# Side-chain replacements in a nanobody directed at a ribosomal subunit interface protein

The target was a ribosomal subunit interface protein from Prevotellaceae, possibly a single domain of it, with the sequence: MEFKLKTNKFTATDKLVAYVEKKVAKLEKHDAVQRVELTLEVVKPETSKNKEARLNVVVAGRTIHAEKIADTFEEAVDLCVDVARRELAENKENHS

The starting binder was a nanobody (VHH) with the sequence: EVQLVESGGGLVQAGGSLRLSCVASGIGEITFSRAWYRQPPGNERDWVATIGLGKTKYADSVKGRFTVSRDNAKNTLYLQMNSLEPEDTATYYCWDKFDKIWGQGTLVTVSS

A model of the two together, with the target as the first chain:
Amino acid sequence: MEFKLKTNKFTATDKLVAYVEKKVAKLEKHDAVQRVELTLEVVKPETSKNKEARLNVVVAGRTIHAEKIADTFEEAVDLCVDVARRELAENKENHS
Amino acid sequence: EVQLVESGGGLVQAGGSLRLSCVASGIGEITFSRAWYRQPPGNERDWVATIGLGKTKYADSVKGRFTVSRDNAKNTLYLQMNSLEPEDTATYYCWDKFDKIWGQGTLVTVSS
């Protein structure tokens, strides 16, 4: 599983990057996952609940997408990873 | 698109140490899947080490002597090379596995 983190309009701290690395690593348990791209962005920087995470999980022939906004990037990442893990575990698509 | 620049190569005596750096350009991009390769004079490019999510792997020929690490704040990959041998003489390349991009290489020469 290959992983890239993109950060838009802010600089990620070492603590945030370590958190992201740990959470995204949970997806590596799924053999179907080929590539993961996570984009973090501060949207509307003068407002609350302005931390957006966009997650793309590439599997054979398709991409799982999750997009969440929260008060912290850690929460937004958690929500995105939870969506992706549920979709991977449920495996309701008949693609192989 | 990320761009990779290696540095830190040079001439070193056998038994010595050297640290190579690979700086990745690209504001706000951190690629976790990177590797070091080396090309000895007149030979093919050989795999040296890989760093991914929370794990590292090494070629048997360098295991215990080389250590790969990453500084995410500087978007920099390091290769710490200890107990260097003349057989370690090569051009060392940084590889971004996600974007499939090579650096320009940095020459390491180990003299006896």

Residues are numbered sequentially along each chain, not by an antibody scheme. All structures and binding outcomes were computed, and none was tested by experiment.

The site comprised the target's N-terminal strand (E2 to T7), a helix bearing V17, E21, A25 and E28, and a second strand bearing R35. In CDR1 of the binder, G28, I30 and F32 formed backbone hydrogen bonds with target T7, L5 and F3, respectively. CDR2 lay against the helix, while CDR3 reached target K4 and R35. Each variant was built from, and compared with, the best design so far, called the template.

1. The predicted outcome of G28L with I30T was a loss of binding. Both CDR1 positions kept their backbone hydrogen bonds, but the smaller, more polar threonine gave up the isoleucine's contact with target L5, and the leucine added none. Binder K97 gained a contact with target E2. Lost hydrophobic contact was a possible cause, although the two replacements could not be separated.

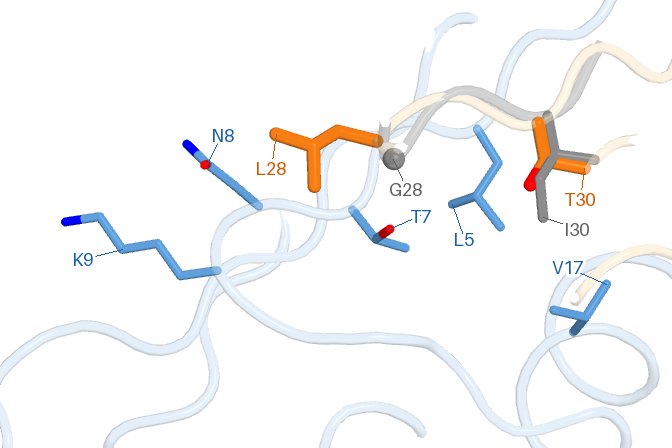
G28L and I30T near target L5 and T7, with old side chains in gray, new ones in orange and target residues in blue. The close-ups each come from a single predicted structure, whose polar contacts are dashed; some don't hold up in repeat predictions, and the text doesn't count them.

2. With S33I and F98L included, the binder was predicted to fall far short of the template. In CDR1, S33 had touched target E2 and hydrogen-bonded to the backbone of F3. In CDR3, F98 had rested against target E2, F3, K4 and R35. The variant could not be placed reliably on the target, so either the lost hydroxyl or the lost ring may have been responsible.

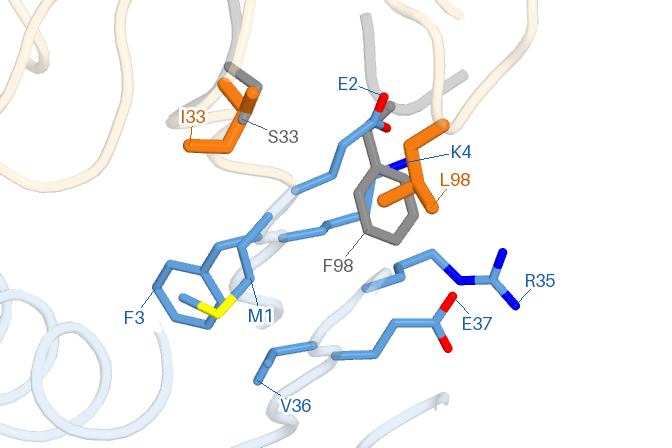
S33I and F98L beside target E2, F3, K4 and R35.

3. For this binder, T31V with G54R was essentially neutral for predicted binding. Position 31 in CDR1 only grazed the target, whether as threonine or valine. In CDR2, the arginine lay against target A25, but the glycine's backbone hydrogen bond to E21 disappeared. Elsewhere, binder N72 gained a hydrogen bond to target E21, while F98 lost contact with target E2 and F3. Gains and losses apparently cancelled, and the template was retained.

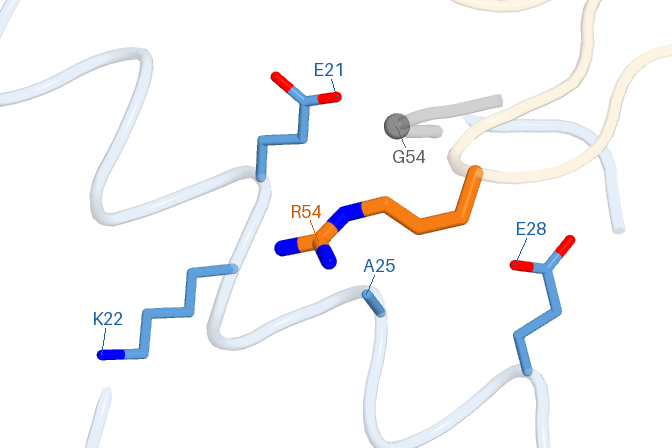
G54R near target E21, A25 and E28.

4. With G28A, predicted binding held steady. Alanine made the same backbone hydrogen bond to target T7 as glycine had. Because that bond needs no side chain, a methyl group seemed to be tolerated without contributing anything. The template kept its glycine.

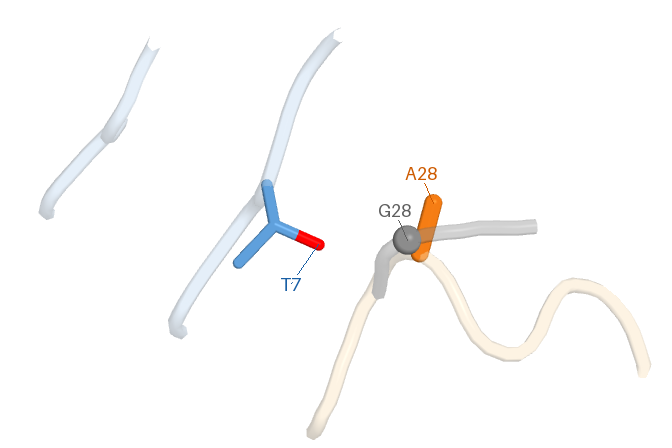
G28A beside target T7.

5. The outcome of F32Y was a gain in predicted binding. The CDR1 ring still lay against target F3 and E21, and the backbone bond to F3 persisted, but tyrosine added a hydrogen bond to E21. This evidently outweighed the loss of the ring's contact with target V17 and of a salt bridge between framework R70 and target E21. Tyrosine suits such a site because it offers an aromatic face to a nonpolar neighbor and a hydroxyl to a carboxylate. This variant became the template.

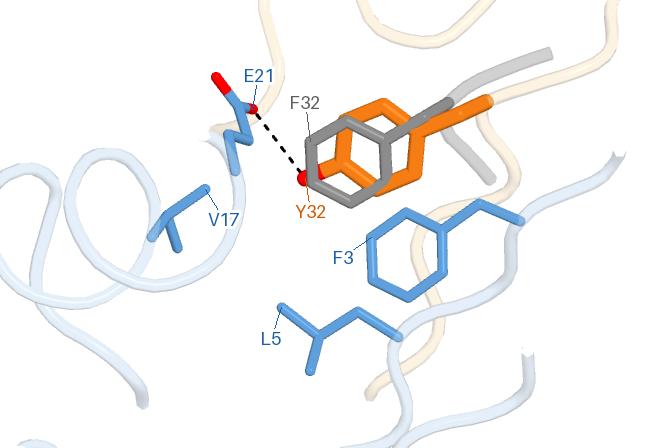
F32Y among target F3, L5, V17 and E21.

6. As long as it carried Y32F and S33T, the binder was expected to underperform the template. Phenylalanine restored the contact with target V17 and the salt bridge from binder R70, but surrendered the hydrogen bond to target E21. T33 still touched target E2 but lacked the serine's bond to the F3 backbone. Undoing F32Y could have explained the decline alone, so the effect of threonine remained uncertain.

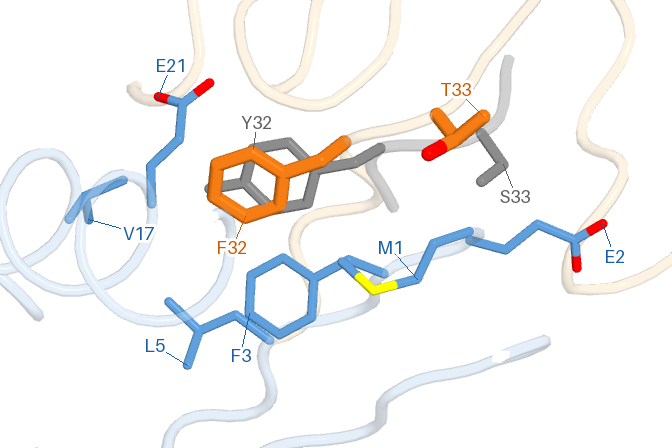
Y32F and S33T near target E2, F3, V17 and E21.

7. The pair G28S and Y32F hindered predicted binding. S28 preserved the backbone bond to target T7, while F32 again traded the hydrogen bond with target E21 for contact with V17, and the R70 salt bridge returned. With no contact changed at position 28, the missing tyrosine hydroxyl was the likelier cause.

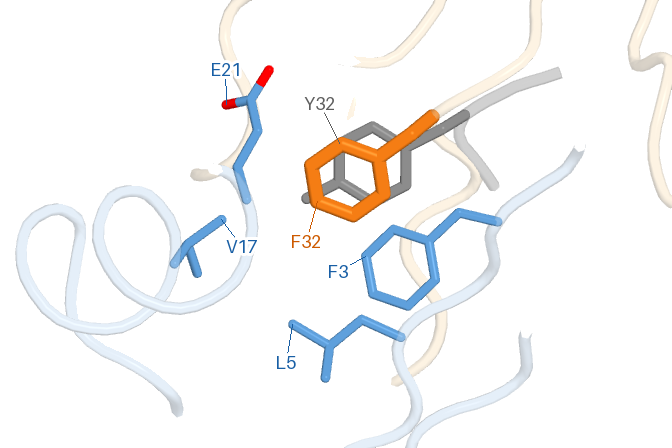
Y32F beside target F3, V17 and E21.

8. With F98T, modelled binding deteriorated. The phenylalanine had spanned target E2, F3, K4 and R35, whereas threonine only touched K4 and hydrogen-bonded to E2. Even a new salt bridge from binder K97 to target E2 did not compensate. This single replacement suggested that broad coverage by a ring was worth more here than added polar bonds.

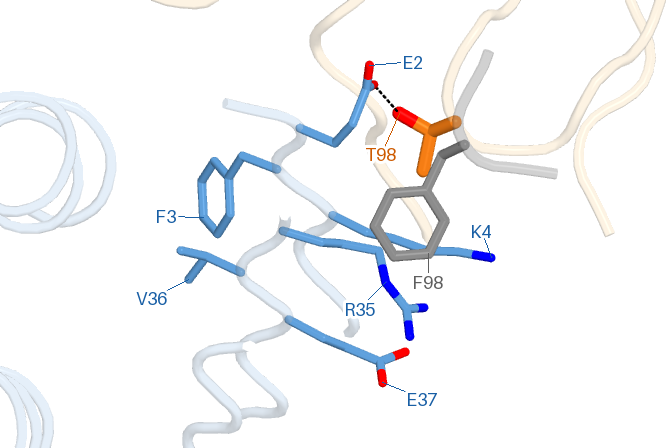
F98T against target E2, F3, K4 and R35.

9. The computed outcome of G54R with K100R was a gain in binding. G54 had no stable contact in this template, whereas arginine lay along target A25 and formed a salt bridge with target E28. In CDR3, K100 had only grazed target E2, and R100 sat near target R35, a pairing of like charges. The salt bridge, absent when R54 appeared in variant 3, was the more plausible benefit, although neither replacement was tested alone. Both passed into the template.

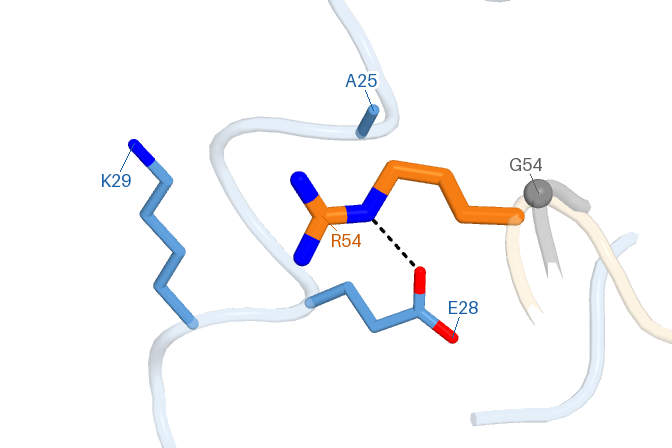
G54R near target A25, E28 and K29.

10. With G28D and R54H included, the binder was predicted to bind less well than the template. D28 kept the backbone bond to target T7. Histidine, shorter than arginine and mostly uncharged, scarcely reached target A25 and E28, and the salt bridge was lost. This supported a role for R54, although a penalty from the aspartate could not be excluded.

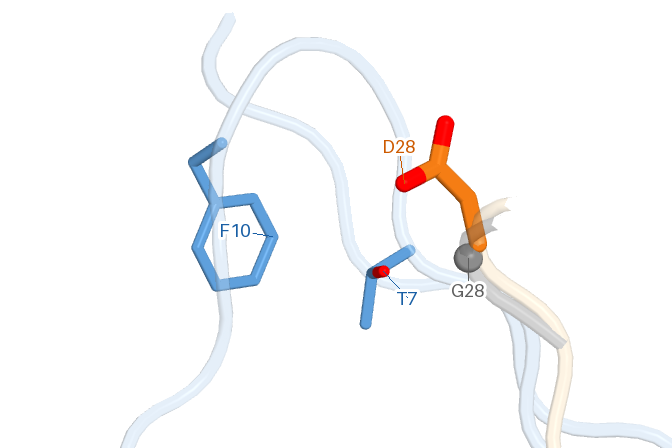
G28D near target T7 and F10.

11. For this binder, D99G hindered predicted binding. The CDR3 aspartate had formed a salt bridge with target K4, and glycine made no lasting contact. Binder T31 gained a contact with K4, but three CDR1 interactions disappeared: the E29 salt bridge to target K4, the I30 contact with L5 and the S33 bond to the F3 backbone. The flexibility of glycine may therefore have unsettled the interface beyond its own position.

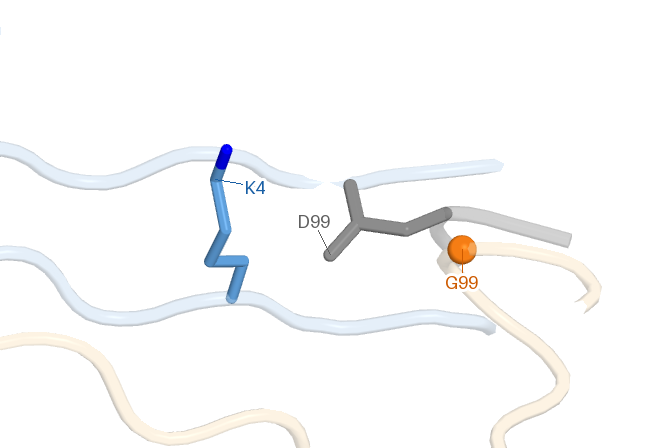
D99G beside target K4.

12. With Y32G and D99N, predicted binding deteriorated sharply. No dependable model of the complex emerged. Glycine removed the ring that had lain against target F3 and hydrogen-bonded to E21, while asparagine removed the charge paired with target K4. Given the earlier results at position 32, the missing ring was a likely contributor, but the effects were not separated.

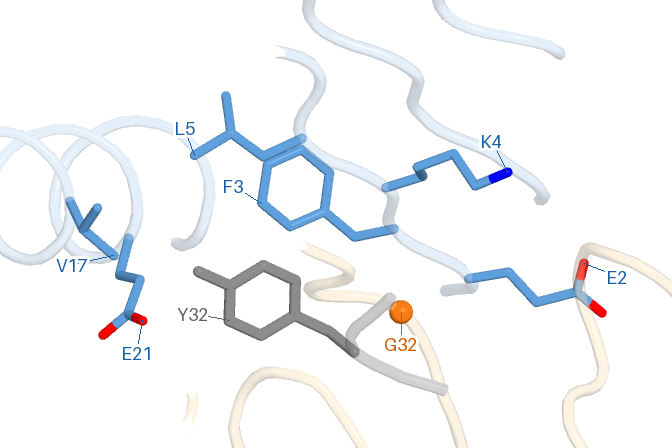
Y32G near target F3, V17 and E21, with the variant superimposed on the template's pose.

13. The outcome of L53V with F98Y was a loss of predicted binding. In CDR2, leucine had covered target F3, E21, V24 and A25, but the shorter valine reached only F3 and E21. Y98 kept most of the phenylalanine's contacts and hydrogen-bonded to target E37, and binder R54 gained a contact with target K22. Reduced coverage of the helix was a reasonable explanation, although the tyrosine may have shared responsibility.

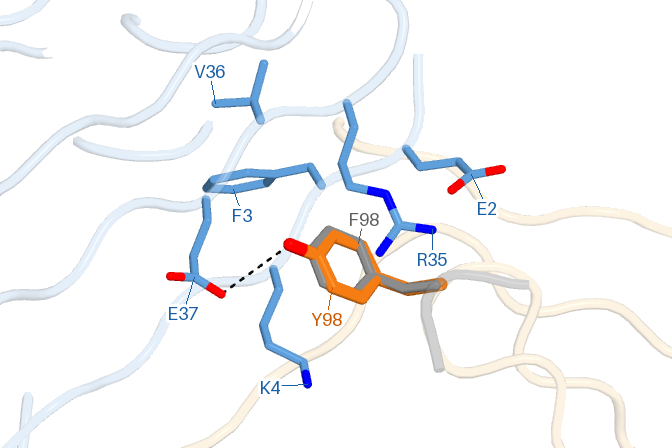
F98Y among target E2, K4, R35 and E37.

14. As long as E29P was included, the binder was expected to trail the template by a wide margin. Proline touched target K4 and K6 but could not reproduce the glutamate's salt bridge to K4. Binder G28, S33 and F98 also lost their hydrogen bonds with target T7, F3 and R35, respectively. Proline restricts the backbone and lacks an amide hydrogen, so it probably distorted the stretch of CDR1 that paired with the target strand.

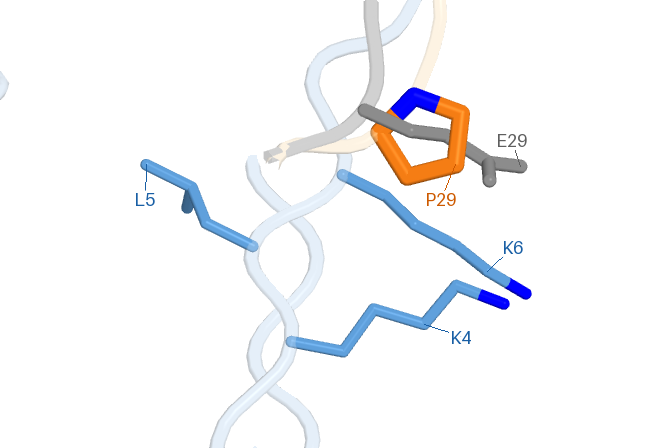
E29P beside target K4, L5 and K6.

15. The pair R34K and D99N helped predicted binding. Position 34 in CDR1 made no stable target contact with either side chain. N99 gave up the salt bridge and only brushed target K4, binder T31 gained a contact with K4, and S33 lost its bond to the target F3 backbone. These contacts did not explain the gain. They did suggest that the D99 salt bridge was dispensable, and that Y32G was the main liability in variant 12. Both replacements entered the template.

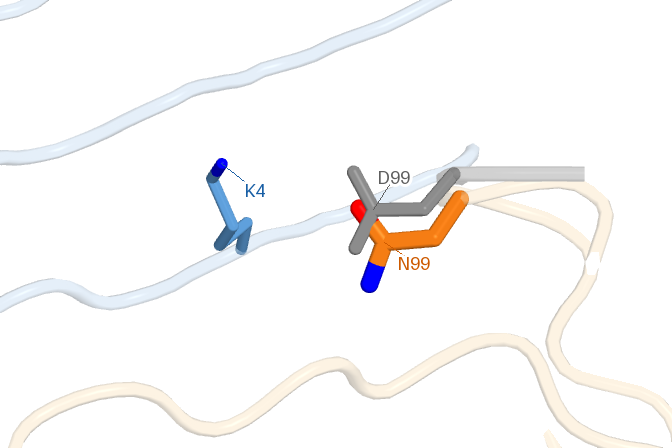
D99N beside target K4.

16. With G28S and Y32K, computed binding fell steeply. The binding geometry was too uncertain for new contacts to be assigned. Lysine could in principle have paired with target E21, but it offered no aromatic face to F3. Since S28 had preserved the backbone bond to target T7 in variant 7, loss of the tyrosine was the more probable cause.

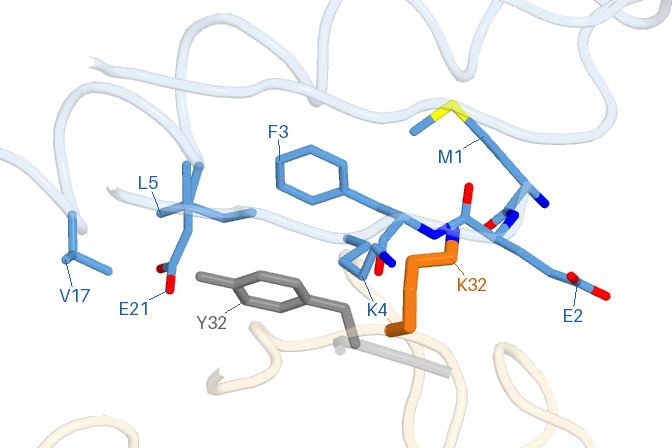
Y32K near target F3 and E21, with the variant overlaid on the template's pose.

17. The predicted outcome of S33F with L53P was a large loss of binding. Again, no reliable arrangement of the complex was found. S33 had sat against target E2, where a bulky ring may not have fitted. Proline removed the leucine that covered target F3, E21, V24 and A25, and may also have bent CDR2. Either replacement could have been responsible.

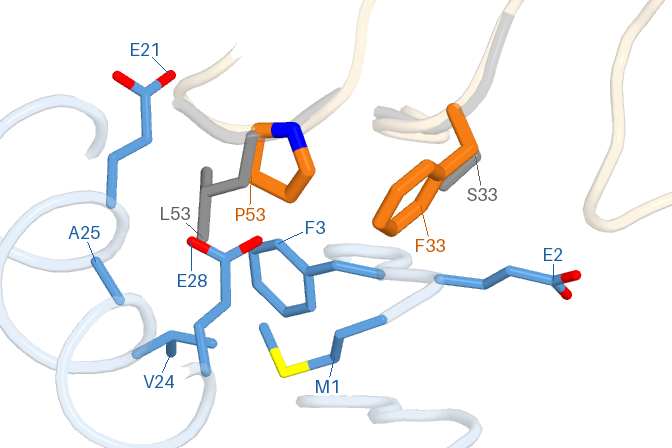
S33F and L53P near target E2, F3, V24 and A25, with the variant laid over the template's pose.

The best design was variant 15, which carried F32Y, R34K, G54R, D99N and K100R. Its interface was modelled with confidence, and it was predicted to bind far better than the starting nanobody. Its sequence was: EVQLVESGGGLVQAGGSLRLSCVASGIGEITYSKAWYRQPPGNERDWVATIGLRKTKYADSVKGRFTVSRDNAKNTLYLQMNSLEPEDTATYYCWDKFNRIWGQGTLVTVSS

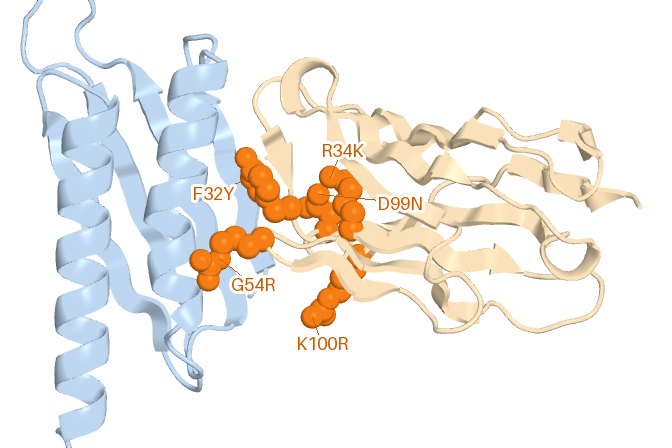
The final complex, with the target in pale blue, the binder in pale orange and the side chains that differ from the start as orange spheres.

Overall, the predictions favored a binder that paired its backbone at positions 28, 30 and 32 with target T7, L5 and F3, and supported that pairing with two aromatic residues. Tyrosine was preferred at 32, where it met target F3 and hydrogen-bonded to E21, and phenylalanine at 98, where it covered target E2 to K4 and R35. On the helix, the evidence came from paired replacements and pointed to leucine at 53 for target V24 and A25, and a long, positive side chain at 54 for target E28. Position 28 accepted glycine or alanine, and position 99 did not require a charge.

The predictions argued against proline at 29, threonine at 98 and glycine at 99. Less directly, they also disfavored removing the ring at 32, replacing the small serine at 33 with a bulky residue, and shortening the side chains at 53 and 54.